Mutating a nanobody against a YlxR domain-containing protein

The target is a YlxR domain-containing protein from Mycoplasmatota: MNEKNKIPYTRKCIITNEIVNHELLIRFDYNKSKNEVNLDLDRTLKGRGCYMLLNVENWTKAKKTKALNRAFRTNVSKETYDKIDKIIQEVLNEQEKYKN

The starting nanobody, numbered sequentially along its chain: QVQLQESGGGLVQAGGSLRLTCALSERLSSISALGWFRQPPGKEREFVASLRRRDGRTHYTDSVKGRFTISRDNAENTLYLQMNSLKTEDTAVYYCAAALFGTATSVEAYIYWGQGTQVTVSS

This is the structural model for those sequences.
């Protein structure tokens, strides 16, 4: 039994500032030594993380406001956002198909 | 189109064993976790076990630790739940499920679901 079952498992969404169960958030990873930001769908990357509730509105705002740049205090290239966007669009499409 | 299909359920005496199998219709590179959930009669669906795809890390609900084992066959795109020392409390419809991100133990994090297979444990 985890004595902090809810609290240790929560994180803040970088767009909405809601604090929720981290399992409901998509994770982005910053590897400082390589200066690389990647989408961490399977939670295996070892860098610094930031988290977001995944929906179309939040990701649109994240891109528009360069939320990853702020969260990681580094320049995140357009190429990196485009790479992440392609994967996120696939996830969003799969979520929509399942609901139908 | 991802489909999950469970098999291996049935009626078993308390103390017995069953092995559930979940076939995934296709391999998705974006699947991050696979899991088993169950819905006991008159109750909500609850977490049983999960397996992180990349490194195989597992999580179990306390009531099944030491009795149930989740595992995967990458070559066959198949998830298993080995259930030993079954108790009448394990009676439920068992579902396999997949999440696109996270190492989820919450039902809400899973978006692909099978149809379920009934497990009934008699005393």
């Amino acid at each position: 039994m985890n004595e902090k079952n809810k609290i240790p498992y929560t994180r803040k969404c970088i767009i909405t500032n809601e604090i929720v169960n981290h399992e409901l958030l998509i994770r982005f990873d910053y590897n400082k030594s390589k200066n690389e930001v990647n989408l961490d769908l399977d939670r295996t990357l070892k860098g610094r993380g930031c988290y977001m509730l995944l929906n179309v509105e939040n990701w649109t705002k994240a891109k528009k406001t360069k939320a990853l740049n702020r969260a990681f205090r580094t320049n995140v290239s357009k190429e990196t956002y485009d790479k992440i966007d392609k994967i996120i669009q696939e996830v969003l499409n799969e979520q929509e198909k399942y609901k139908n | 189109q991802v489909q999950l299909q469970e098999s291996g359920g049935g009626l078993v005496q308390a103390g017995g064993s069953l092995r559930l199998t979940c076939a995934l219709s296709e391999r998705l590179s974006s699947i991050s976790a696979l899991g088993w959930f169950r819905q006991p009669p008159g109750k909500e669906r609850e977490f049983v076990a999960s397996l992180r795809r990349r490194d195989g890390r597992t999580h179990y609900t306390d009531s099944v630790k030491g009795r149930f084992t989740i595992s995967r066959d990458n070559a066959e795109n198949t998830l298993y739940l080995q259930m030993n020392s079954l108790k009448t409390e394990d009676t439920a419809v068992y579902y396999c499920a997949a999440a696109l991100f996270g190492t989820a133990t919450s039902v809400e994090a899973y978006i692909y679901w099978g149809q379920g297979t009934q497990v009934t444990v008699s005393s």

All structures and binding outcomes here are predictions, with no measurements behind them.

1. The first variant carried S32Y, replacing a CDR1 serine that rested against target D42. It scored below the starting sequence, which remained the working design. Tyrosine gave no reliable pose, so crowding by its ring is only a possible explanation.

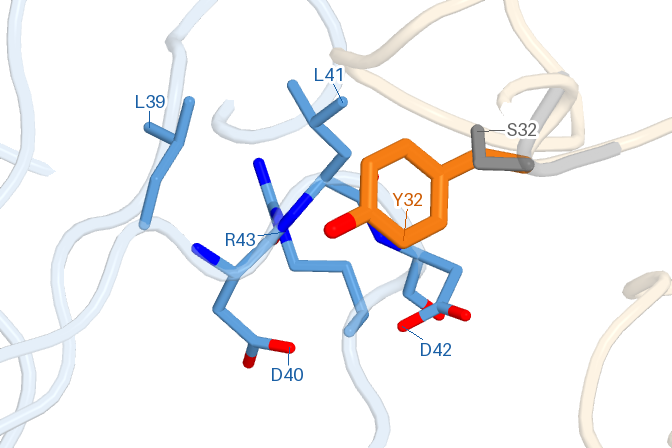
S32Y is laid onto the earlier pose near target L41, D42 and R43, with the old side chain gray, the new one orange and target residues blue. The close-ups each come from a single predicted structure, whose polar contacts are dashed; the text follows the consensus of the predictions, so the two can differ.

2. I111D replaced a CDR3 isoleucine that lay against target Q95. Predicted binding was weaker, and the mutation was dropped. The complex could not be modelled with confidence, although an acid near target E94 might be repelled.

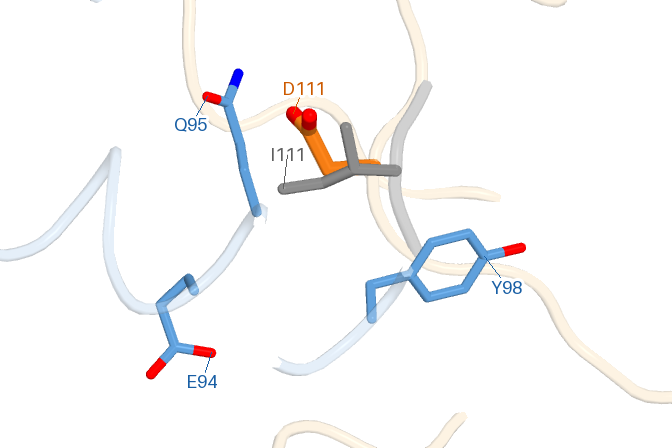
I111D is laid onto the earlier pose beside target E94, Q95 and Y98.

3. A104V + I111D changed two CDR3 residues, which touched target E23 and Q95 respectively. This variant also scored below the working design and had no dependable pose. Since I111D was unfavorable alone, the effect of valine remained unknown.

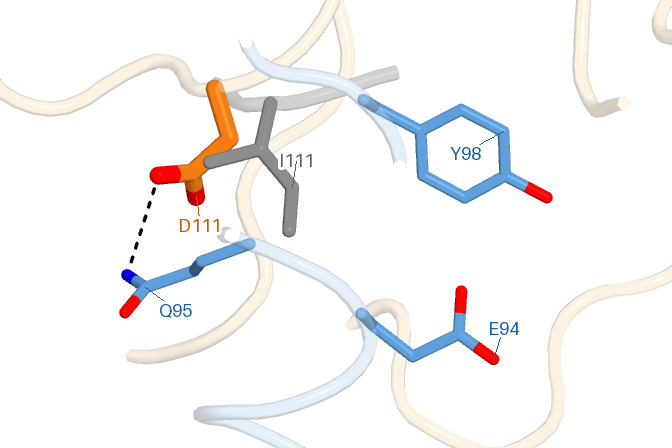
I111D is shown with target E94, Q95 and Y98.

4. E108Q removed the charge from a CDR3 residue that only grazed target L24. The variant scored about level with the working design and was not adopted. Its pose was uncertain, leaving no contacts to interpret.

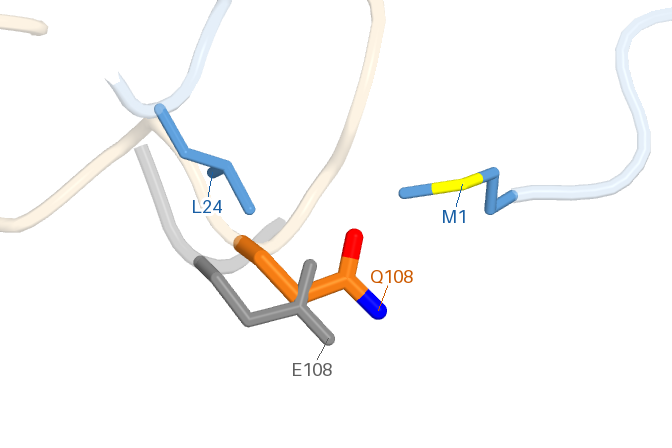
E108Q is shown with target M1 and L24.

5. S30D put an acid in CDR1, where serine had brushed target L41. Predicted binding weakened, and the starting sequence stayed. No trustworthy pose emerged, but a carboxylate may be poorly suited to a hydrophobic neighbor.

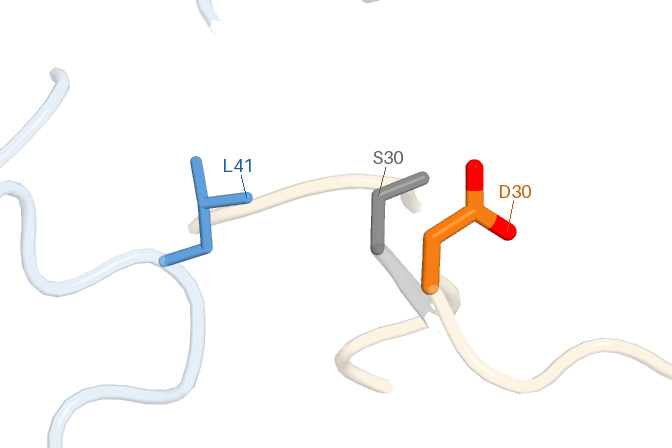
S30D is shown with target L41.

6. L100F enlarged the CDR3 leucine that packed against target V91. Predicted binding was essentially unchanged, so leucine was kept. In a shifted pose, the ring lay against target E94, Q95 and Y98. Binder Q1 and A109 gained contacts, while binder Y112 lost its hydrogen bond to target E94; these changes may have cancelled out.

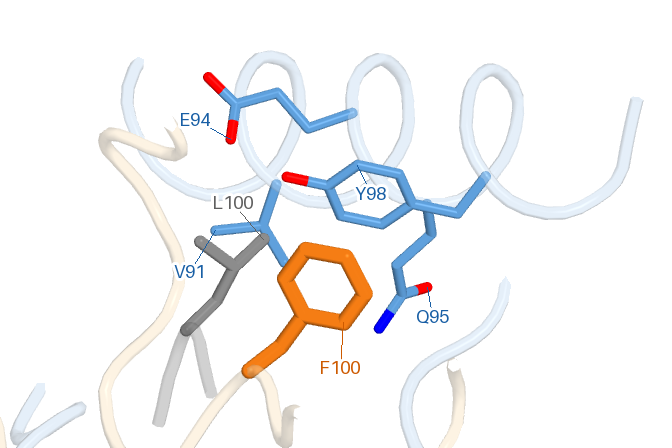
L100F is shown with target V91, E94, Q95 and Y98.

7. L100R exchanged the same leucine, still against target V91, for a long, positively charged residue. Predicted binding was much stronger, and this became the working design. Arginine packed against target Q95 and hydrogen-bonded to it. The pose shifted: binder Y112 lost its bond to target E94, but the backbones of binder S29 and S30 bonded to that glutamate, and S30 settled against target V91. Recruiting CDR1 may have mattered as much as the arginine's own contacts.

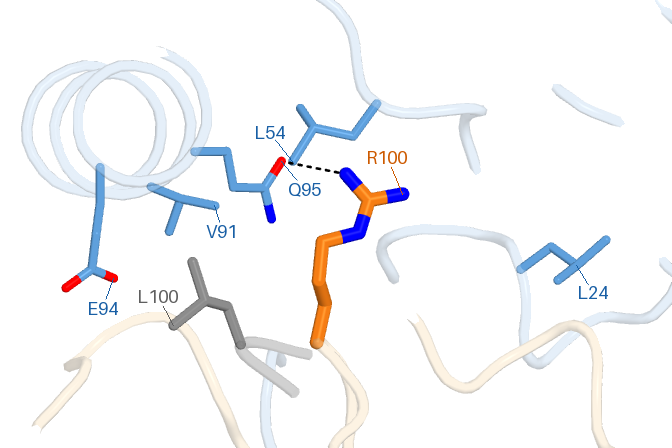
L100R is shown with target V91, E94 and Q95.

8. R100P + T105S altered the arginine bonded to target Q95 and a CDR3 threonine bonded to target E23. The pair scored far below the working design and was discarded. Both new residues barely reached the target, and binder E108 lost a hydrogen bond to target N21. New bonds elsewhere apparently did not compensate, though either mutation could have been responsible.

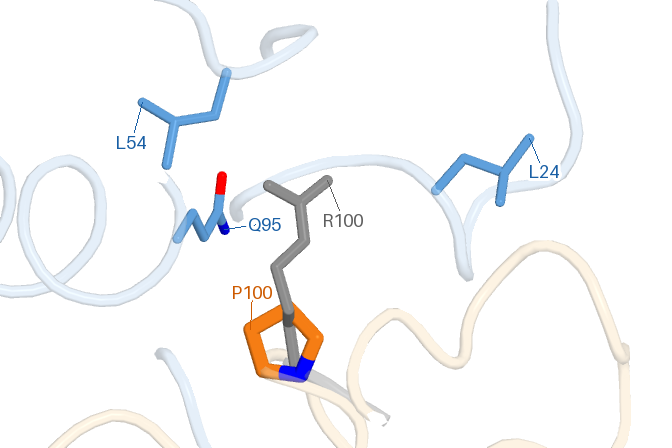
R100P is shown with target L24, L54 and Q95.

9. S32R + I111L replaced the serine, now hydrogen-bonded to target D42, and the isoleucine, now only skimming target Q95. The variant scored above the working design and took its place. Binder R32 formed a salt bridge with target D42 and packed against target L41, whereas binder L111 made no lasting contact. Arginine's charged tip and aliphatic stem suit such neighbors, making it the likelier contributor, but it was never tested alone.

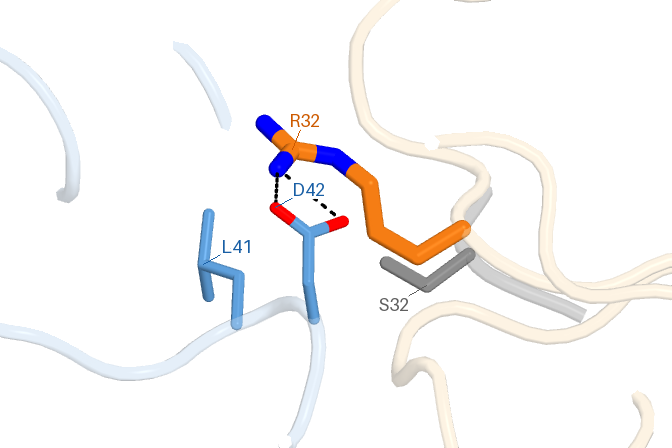
S32R is shown with target L41 and D42.

10. R100L + F101W changed the arginine bonded to target Q95 and the CDR3 phenylalanine lying against target L25, I26 and L41. Predicted binding was weaker, and neither mutation was kept. Leucine met target V91 and E94, while tryptophan hydrogen-bonded to the backbone of target E23 and L25 but no longer packed against I26. The pose moved, and binder V2, E26 and L28 left target Y98. The larger ring may have displaced the binder, although its effect was not isolated.

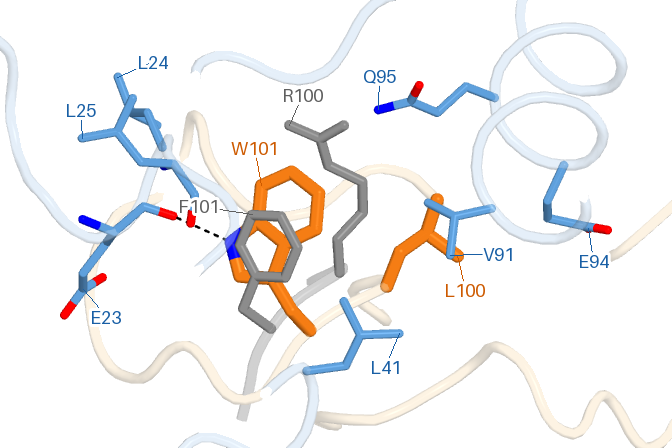
R100L + F101W is shown with target E23, L24, L25, L41, V91, E94 and Q95.

11. R100L + T103V again removed the arginine at target Q95, along with a CDR3 threonine in slight contact with target E23 and R43. Predicted binding strengthened, and the variant became the working design. Leucine returned to target V91, and the CDR1 contacts persisted, so these did not require arginine at binder position 100. Valine packed against target E23 and R43, plausibly because a methyl group suits their aliphatic portions better than a hydroxyl does. The individual contributions were not separated.

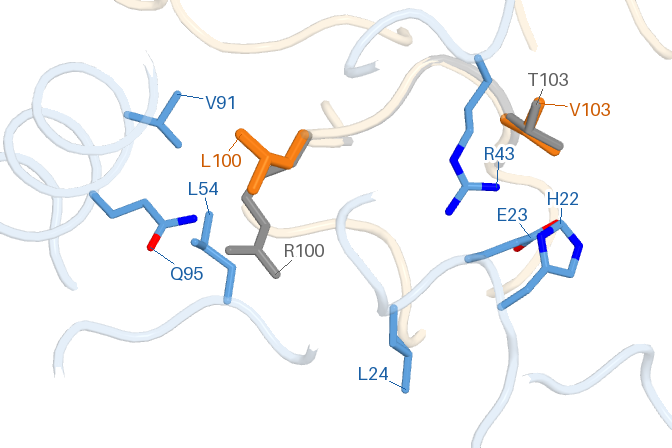
R100L + T103V is shown with target E23, R43, V91 and Q95.

12. R54H + L111T replaced a CDR2 arginine salt-bridged to target D42 and the leucine that now rested on target Q95. This variant scored below the working design and was set aside. Histidine hydrogen-bonded to target D42 and touched T44, but formed no salt bridge. Threonine lost steady contact, and binder L100 moved from target V91 to Q95. Lost charge pairing, lost packing or both could explain the decline.

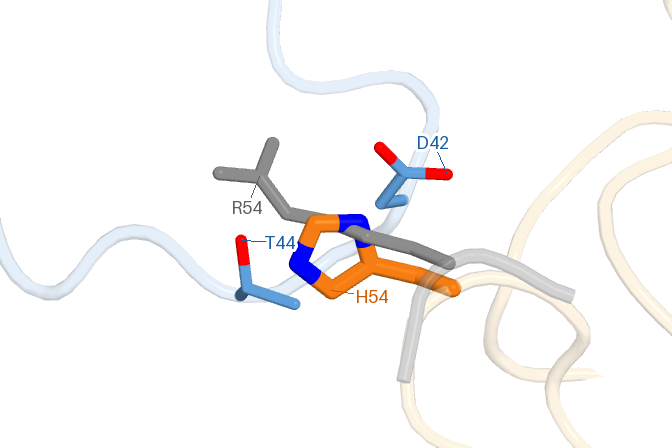
R54H is shown with target D42 and T44.

13. R52I + L111V shortened that same leucine and a CDR2 arginine that bonded to the backbone of target R43 and packed against T44. Predicted binding fell sharply, leaving the working design in place. Neither replacement maintained contact, and binder S29 and S30 lost their backbone bonds to target E94, with S30 also leaving target V91. Both side chains were probably too short, and that of isoleucine cannot donate a hydrogen bond.

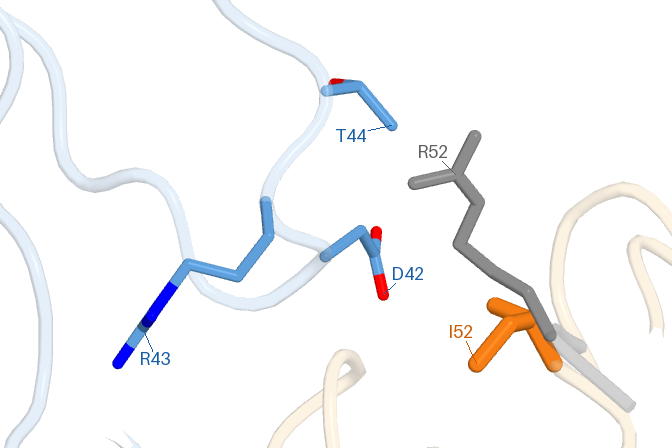
R52I is shown with target D42, R43 and T44.

14. S106R + Y112F changed two CDR3 residues: a serine hydrogen-bonded to target N21 and E23, and a tyrosine against target Y98. The variant scored far below the working design and was rejected. Phenylalanine preserved the aromatic contact. Arginine kept the backbone bond to target E23 but lost serine's side-chain bonds, and binder E108 lost its bond to target N21. Disruption of this polar network seems the likelier cause, though the missing tyrosine hydroxyl may also have mattered.

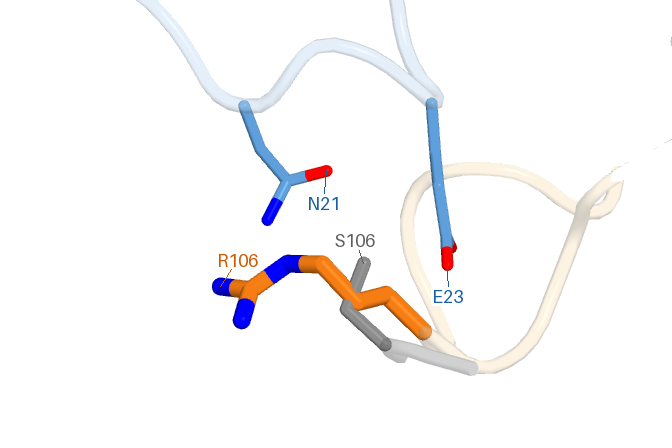
S106R is shown with target N21 and E23.

15. R32S + A104V removed the arginine engaging target L41 and D42 and enlarged an alanine at the edge of target E23. Predicted binding was much weaker, and the pair was dropped. No reliable pose was obtained. Losing the salt bridge is a plausible cost, but valine may have contributed too.

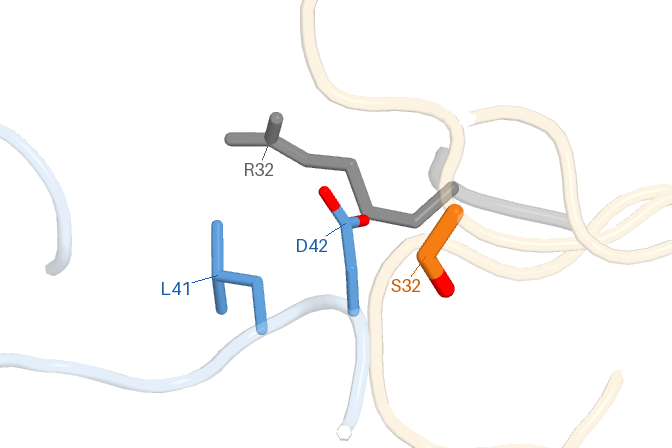
R32S is shown with target L41 and D42.

16. R27K + A104Y changed a CDR1 arginine with no steady target contact and the alanine that grazed target E23. The result scored far below the working design and was not retained. Lysine also made no steady contact, while tyrosine packed against target E23. The pose shifted, and despite new CDR3 contacts, binder L28 left target Y98 and binder S29 lost its bonds to target E94. Accommodating the ring may have pulled CDR1 away, although the mutations were not tested separately.

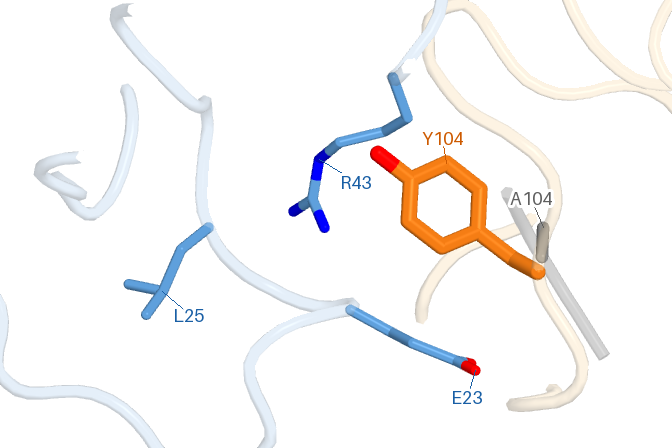
A104Y is shown with target E23, L25 and R43.

The best design was variant 11, which differed from the start by S32R + T103V + I111L. It scored far above the starting nanobody and had a confidently modelled interface.

Its sequence was: QVQLQESGGGLVQAGGSLRLTCALSERLSSIRALGWFRQPPGKEREFVASLRRRDGRTHYTDSVKGRFTISRDNAENTLYLQMNSLKTEDTAVYYCAAALFGVATSVEAYLYWGQGTQVTVSS

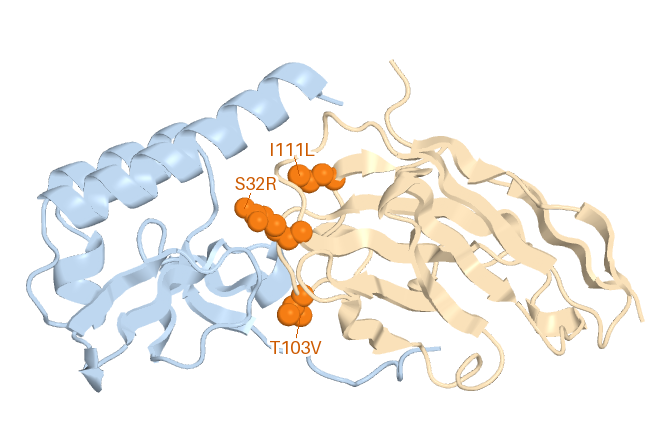
The final complex is shown with the target pale blue, the binder pale orange and side chains that differ from the start as orange spheres.

The predictions favored a hydrophobic center, with binder F101 against target L24, L25, I26 and L41, and the backbone of binder G102 bonded to that of target L41. Beside it, they favored long, basic side chains: binder R32 and R54 paired with target D42, and binder R52 reached the backbone of target R43. Target N21 and E23 were best served by the small hydroxyl residues T105 and S106 of the binder, supported by its E108, with binder V103 packing against target E23 and R43.

Along the target helix bearing V91, E94, Q95 and Y98, the favored arrangement had binder S29 and S30 bonded to E94, binder L100 and L111 against V91 and Q95, and binder L28 and Y112 against Y98. Arginine also served at binder position 100.

The predictions disfavored aspartate at binder positions 30 and 111 and tyrosine at 32. Less certainly, because the evidence came from paired mutations, they argued against added bulk at 101, 104 or 106, proline at 100, serine at 105, shorter side chains at 111, and removal of the arginines at 32, 52 and 54.